# Mutational analysis of a minibinder against an IS110-like transposase domain

The target was the Transposase IS110-like N-terminal domain-containing protein from Sphingomonadaceae.

Target sequence: MAIYAGLDVSDKTTHMCVVDADGKVLRRDVVASDPDVLAKWLNRHCTELARVVLETGTMSTFLYHGLFERGVAVECICARHAKGVGRAML

Starting binder sequence: SPLSFMENPKVREALFNFLGLSDDVSRVLRVPGDPEPIEFSMEQYLRLIRIFKSGASEEEFVRRARDLGVSPEAARHLYRYLEVLKKRQ

All structures and binding outcomes were computed predictions, and none was measured.

## Phe5→Ile + Asn8→Trp + Glu39→Val + Val84→Gln

The predicted effect of these mutations, judged against the starting design, was a reduction in binding. Ile5 lost the packing of Phe5 against target Tyr4, Glu75 and Ile77. Trp8 gave up a hydrogen bond to the backbone of target Ala21, and Val39 a salt bridge with target Arg80. Gln84 still touched target Phe68. No single cause was isolated.

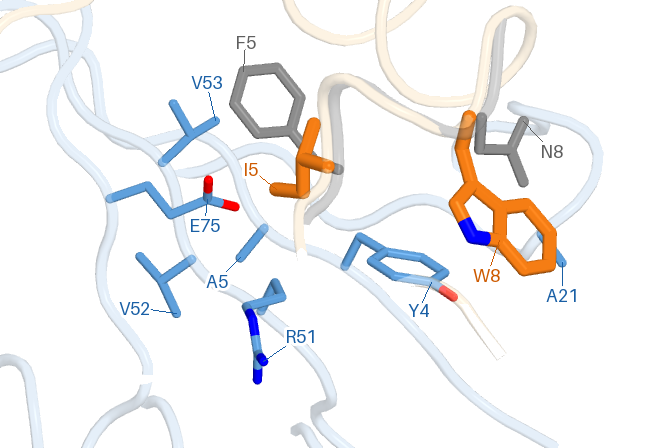
Phe5→Ile + Asn8→Trp near target Tyr4, Ala21 and Glu75, with old side chains gray, new ones orange and target residues blue. The close-ups each come from a single predicted structure, whose polar contacts are dashed; a bond that most other predictions lack is treated as absent in the text.

## Pro2→Ser + Met6→Gln + Lys10→Glu + Glu36→Tyr

This combination greatly weakened predicted affinity, and no reliable complex emerged. Met6 had rested on target Ile77 and Lys10 on target Asp22, so a polar group beside a hydrophobic one, or two adjacent acids, may have contributed.

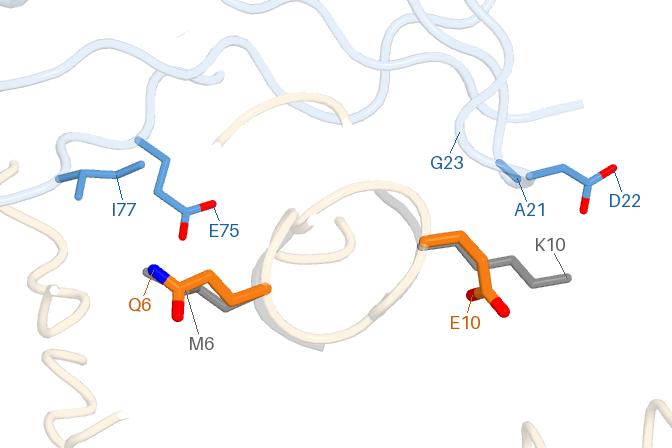
Met6→Gln + Lys10→Glu near target Asp22 and Ile77.

## Phe5→Trp + Asn8→Phe

Relative to the current lead, still the starting design, this pair gave a poorer predicted binder. Trp5 kept the packing partners of Phe5, but Phe8 could not hydrogen-bond to target Ala21. Binder Val84 also left target Phe68. Both aromatic replacements of Asn8 had fared worse, although each accompanied a mutation at position 5.

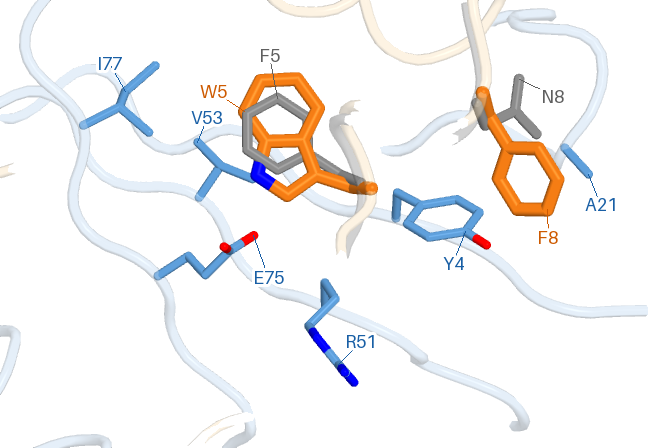
Phe5→Trp + Asn8→Phe near target Tyr4, Ala21 and Glu75.

## Leu3→Gln + Ser4→Tyr + Leu19→Ile + Glu36→Leu

The computed effect was a large reduction in binding. Ser4 had hydrogen-bonded to target Glu75, the Leu3 backbone had bonded to target Arg51, and Leu19 had touched target Asp8. The variant could not be placed with confidence, leaving the cause unresolved.

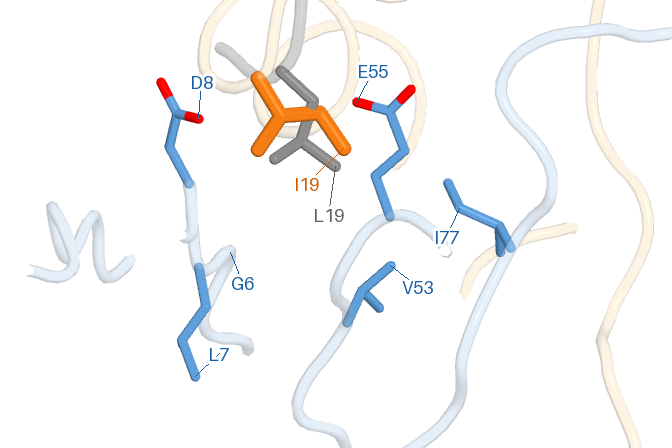
Leu19→Ile near target Gly6, Leu7 and Asp8.

## Ser1→Pro

Ser1→Pro left predicted affinity essentially as it was and was not retained. Neither residue made steady target contact from the binder's N-terminus.

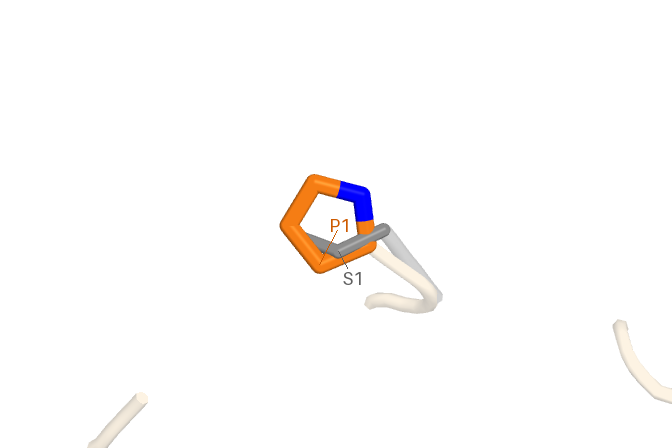
Ser1→Pro, with no target residue close enough to draw.

## Phe16→Met + Ser26→Val

This pair made a better predicted binder and became the current lead. Met16, in the first helix, packed against target Ile77 as Phe16 had, while Val26 made no steady contact. Binder Ser22 and Arg27 gained packing against target Arg80 and Cys78, respectively. Valine favors β-strands and may have steadied the binder's first strand, an inference no single mutation tested.

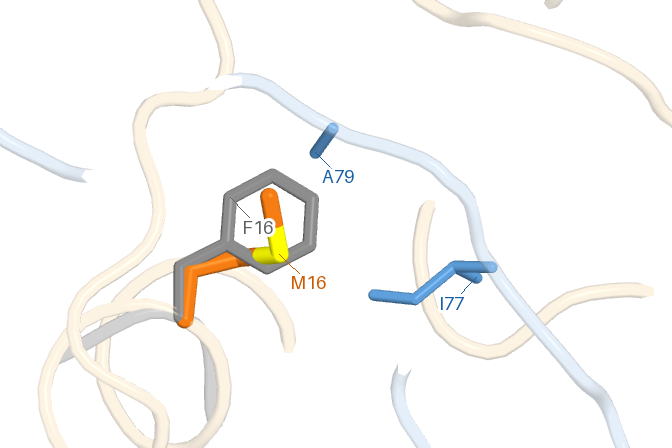
Phe16→Met near target Ile77 and Ala79.

## Met16→Trp + Leu85→Trp

Against the new lead, the modelled effect was a reduction in binding. Trp16 still met target Ile77. Trp85, in the last helix, moved toward target Phe68 and Ala73, losing a backbone hydrogen bond to target Arg51. Binder Ser22 also detached from target Arg80, suggesting that the added bulk disturbed the fit.

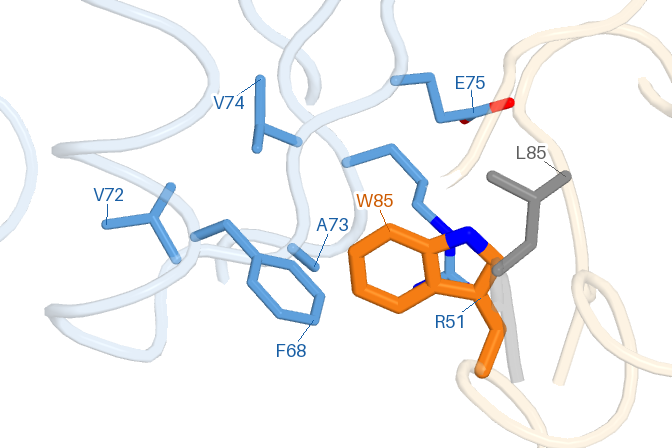
Leu85→Trp near target Arg51, Phe68 and Ala73.

## Tyr81→Arg

Tyr81→Arg improved predicted affinity and was carried forward. Tyr81, in the last helix, had only grazed target Glu75 and Cys76, whereas Arg81 hydrogen-bonded to the Cys76 backbone. A long, flexible donor probably reached this strand more easily.

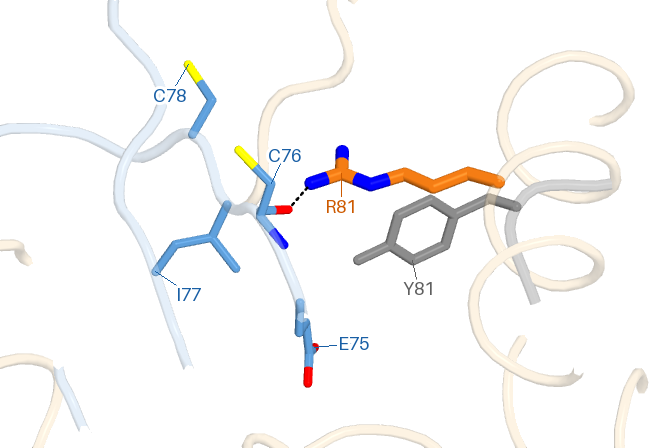
Tyr81→Arg near target Glu75 and Cys76.

## Leu3→Val + Gly20→Thr + Arg81→Leu + Arg88→Ile

Relative to the current lead, these mutations made a far poorer predicted binder, with no dependable binding mode. Leu81 could not form the new hydrogen bond, and Arg88 had lain against target Phe68 and Ala73. The backbones of Leu3 and Gly20 had bonded to target Arg51 and Ala82, and β-branched replacements may have strained those loops.

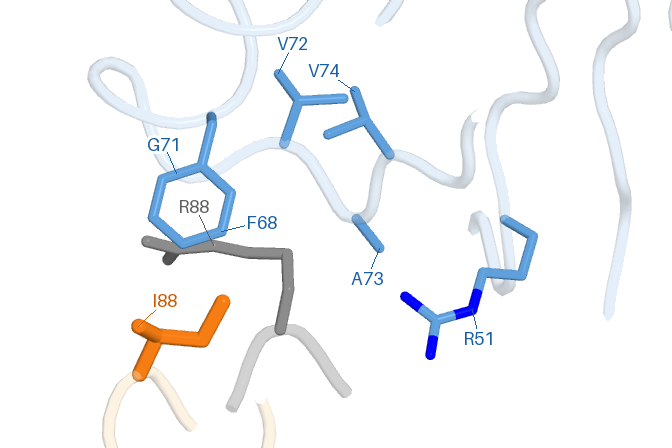
Arg88→Ile near target Arg51, Phe68 and Ala73, with the variant laid onto the earlier design's pose.

## Leu3→Phe + Phe5→Asn + Met6→Ile + Asp24→Glu

The predicted effect was a large loss of binding, and the placement was again uncertain. Polar Asn5 plausibly suited the patch around target Tyr4, Val53 and Ile77 poorly. However, the other mutations also altered residues contacting target Arg51, Ile77 and Arg80, the last through the Asp24 salt bridge.

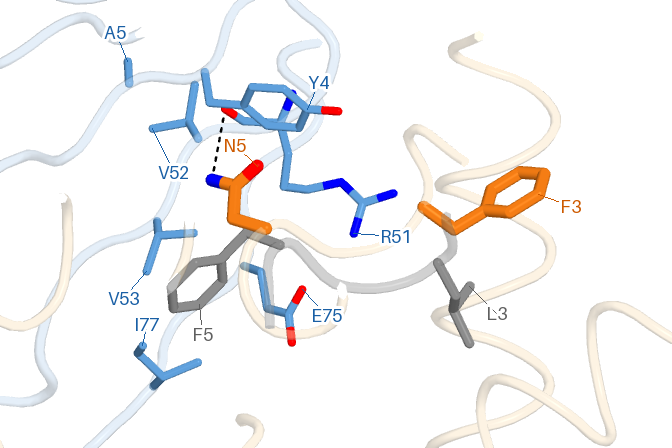
Leu3→Phe + Phe5→Asn near target Tyr4, Arg51, Val53 and Ile77.

## Ser22→Gly + Arg27→Tyr + Arg30→Met + Leu85→Met

This combination improved predicted affinity and became the current lead, with a shifted pose. Met30 packed against target Thr61, Tyr64 and Cys76, where Arg30 had lacked steady contact. Tyr27 only brushed the target but removed a positive charge near target Arg80. Gly22 lost its backbone pairing with that arginine, which binder Asp24 took over. Met85 kept the backbone bond to target Arg51 and touched target Ala73. New packing and reduced repulsion were plausible but inseparable contributors.

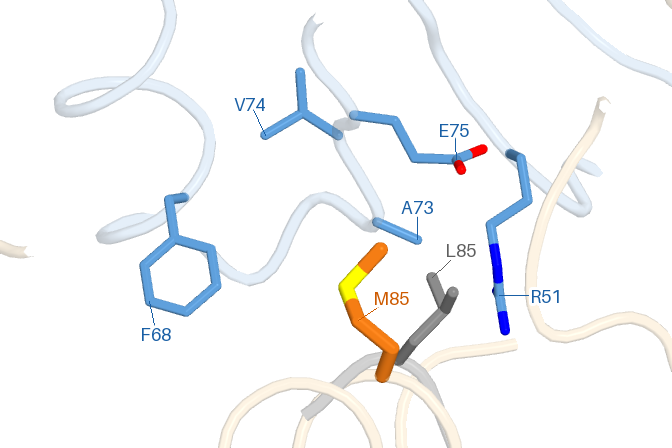
Leu85→Met near target Arg51, Phe68 and Ala73, with the old binder laid onto the new pose.

## Arg50→Glu

Arg50→Glu gave a roughly equivalent predicted binder and was not kept. This second-helix position made no steady target contact with either charge.

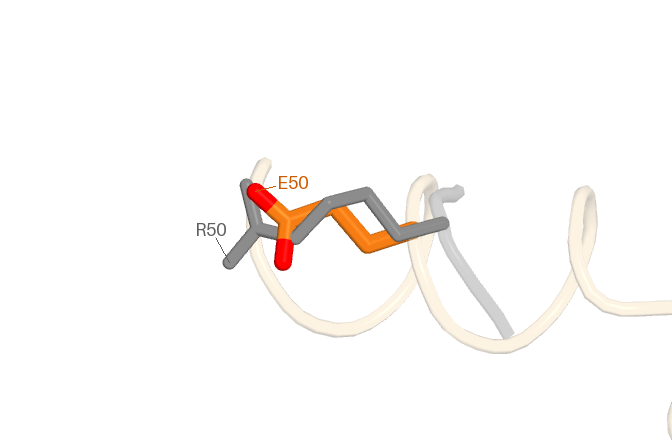
Arg50→Glu, with no target residue within drawing range.

## Glu13→Lys + Asn17→Asp

The computed effect of this pair was neutral, and the lead stood. Both first-helix positions stayed clear of the target before and after mutation.

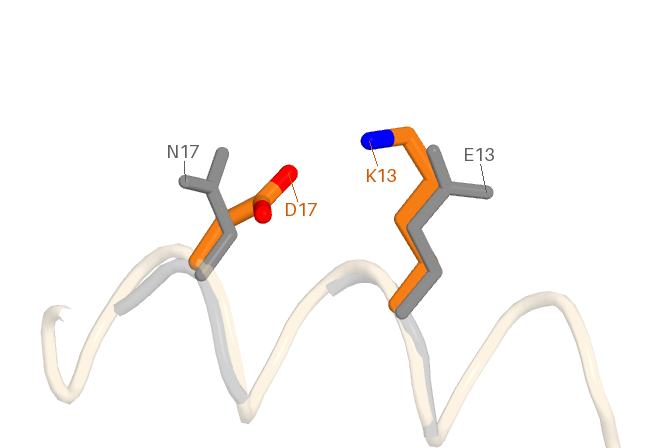
Glu13→Lys + Asn17→Asp, with no target residue near enough to show.

## Phe5→Leu + Met16→Ile

These mutations left predicted affinity about the same and were not adopted. Leu5 lost contact with target Ile77 but packed against target Tyr4, Arg51, Val52 and Val53, keeping the backbone bond to target Glu75. Ile16, like Met16, only skimmed target Ile77. An aromatic ring at position 5 thus appeared dispensable.

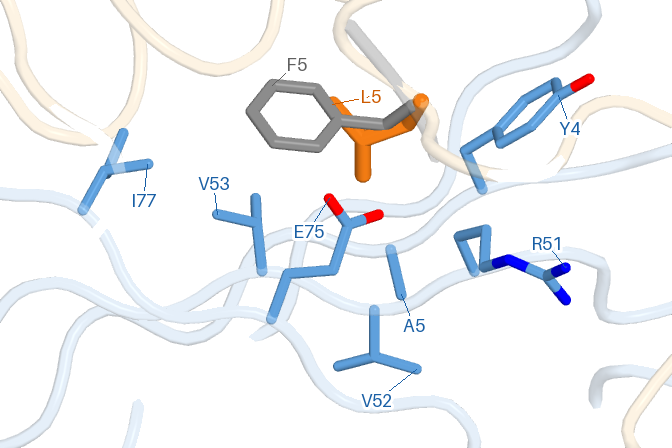
Phe5→Leu near target Tyr4, Arg51, Val52 and Val53.

## Asn17→Asp

Alone, Asn17→Asp made an essentially equivalent predicted binder and was set aside. Asp17 remained off the interface, and a new hydrogen bond from binder Glu39 to target His81 brought no evident benefit.

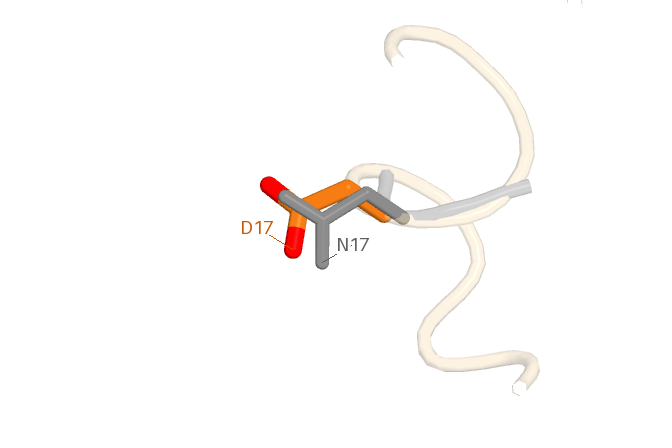
Asn17→Asp, with no target residue close enough to draw.

## Phe5→Tyr + Met30→Ser

The modelled effect was a large reduction in binding. Tyr5 preserved the contacts of Phe5, whereas small, polar Ser30 lost the packing against target Thr61, Tyr64 and Cys76. That loss was the likelier explanation, although a cost from the Tyr5 hydroxyl could not be excluded.

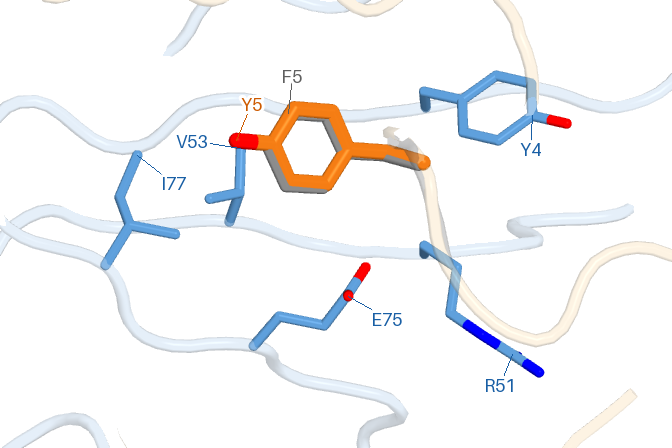
Phe5→Tyr near target Tyr4, Val53, Glu75 and Ile77.

## Pro32→Asp

Pro32→Asp left predicted affinity largely unchanged and was not retained. The loop lost only a marginal contact with target His65, and binder Met30 slipped off target Thr61 without apparent cost.

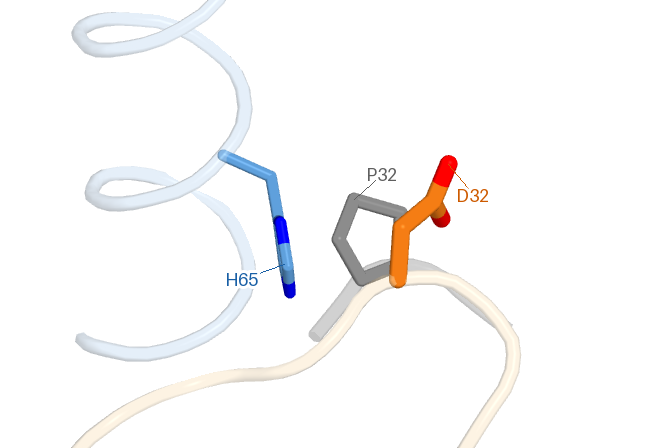
Pro32→Asp near target His65.

## Phe5→Pro + Arg81→Tyr

Relative to the current lead, this pair gave a comparable predicted binder and was not kept. Pro5 packed against target Tyr4, Arg51 and Val53 but lost the backbone bond to target Glu75. Tyr81 still touched target Phe68 and hydrogen-bonded to the backbone of target Val74, whereas Arg81 had by then been bonding to target Tyr64. The earlier advantage of arginine may have depended on the pose, or the two mutations may have offset each other.

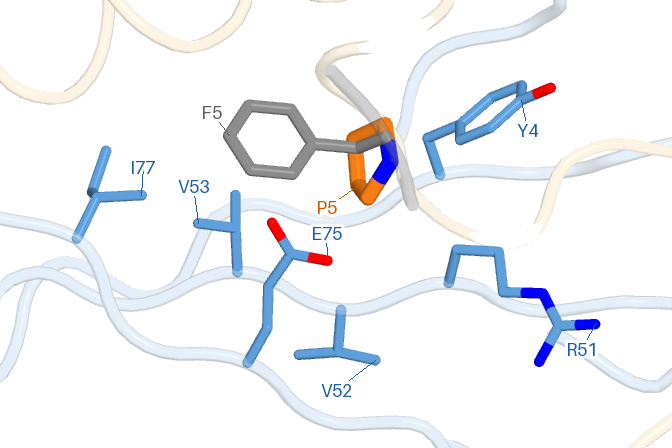
Phe5→Pro near target Tyr4, Arg51, Val53 and Glu75.

## Ser4→Tyr + Leu21→Tyr + Tyr27→Ile + Tyr45→Lys

The predicted effect was a large reduction in binding. Tyr4 lost the serine's hydrogen bond to target Glu75, and the backbone bond from binder Phe5 to that residue also disappeared. Tyr21 added a hydrogen bond to target Glu55, Lys45 exchanged a hydrogen bond to target Glu75 for a salt bridge, and Ile27 remained peripheral. Disruption of the N-terminal loop may have outweighed the new contacts.

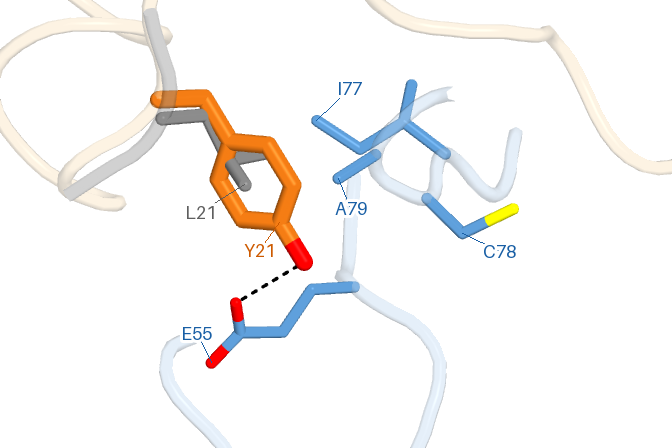
Leu21→Tyr near target Glu55, Ile77, Cys78 and Ala79.

## Final design and target preferences

The best design carried Phe16→Met + Ser22→Gly + Ser26→Val + Arg27→Tyr + Arg30→Met + Tyr81→Arg + Leu85→Met. It was predicted to bind far better than the starting design, through a confidently modelled interface.

Final binder sequence: SPLSFMENPKVREALMNFLGLGDDVVYVLMVPGDPEPIEFSMEQYLRLIRIFKSGASEEEFVRRARDLGVSPEAARHLYRRLEVMKKRQ

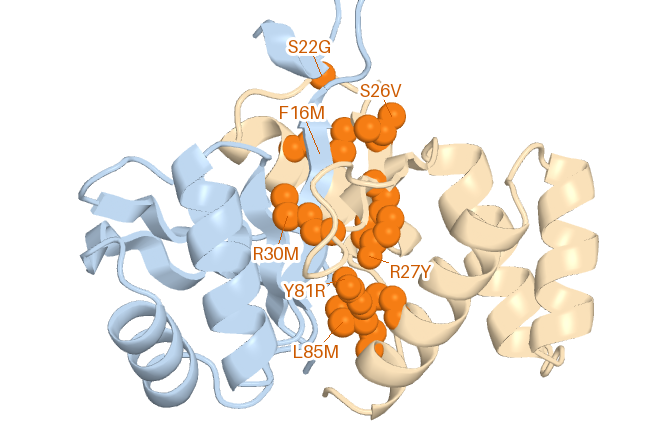
The final complex, with the target pale blue, the binder pale orange and side chains differing from the start as orange spheres.

The predictions favored hydrophobic coverage of the target's strands by binder positions 5, 6, 11, 15, 18 and 21, around target Tyr4, Cys17, Val19, Val53 and Ile77. Position 5 accepted Phe, Leu or Pro in the combinations tested. Binder Val26 and Val28 paired their backbones with target Cys78 and Cys76, and hydrophobic Met30 covered target Tyr64. Val11, Leu15, Phe18 and Val28 were never mutated, so their roles rested on the models alone.

The favored polar contacts joined binder Ser4 to target Glu75, Asn8 to target Ala21, Lys10 to target Asp22, and Asp24 to target Arg80. In and just after the last helix, a hydrogen-bond donor at 81, Val84, flexible Met85 and Arg88 engaged target Tyr64, Phe68, Ala73 and Arg51. Positions 1, 13, 17, 32 and 50 tolerated the substitutions tried.

The predictions disfavored variants with aromatic residues at binder positions 4 or 8, tryptophans at 16 and 85, serine at 30, or an acid at 10 facing target Asp22. Each of these occurred alongside other mutations, so their individual costs remained inferences.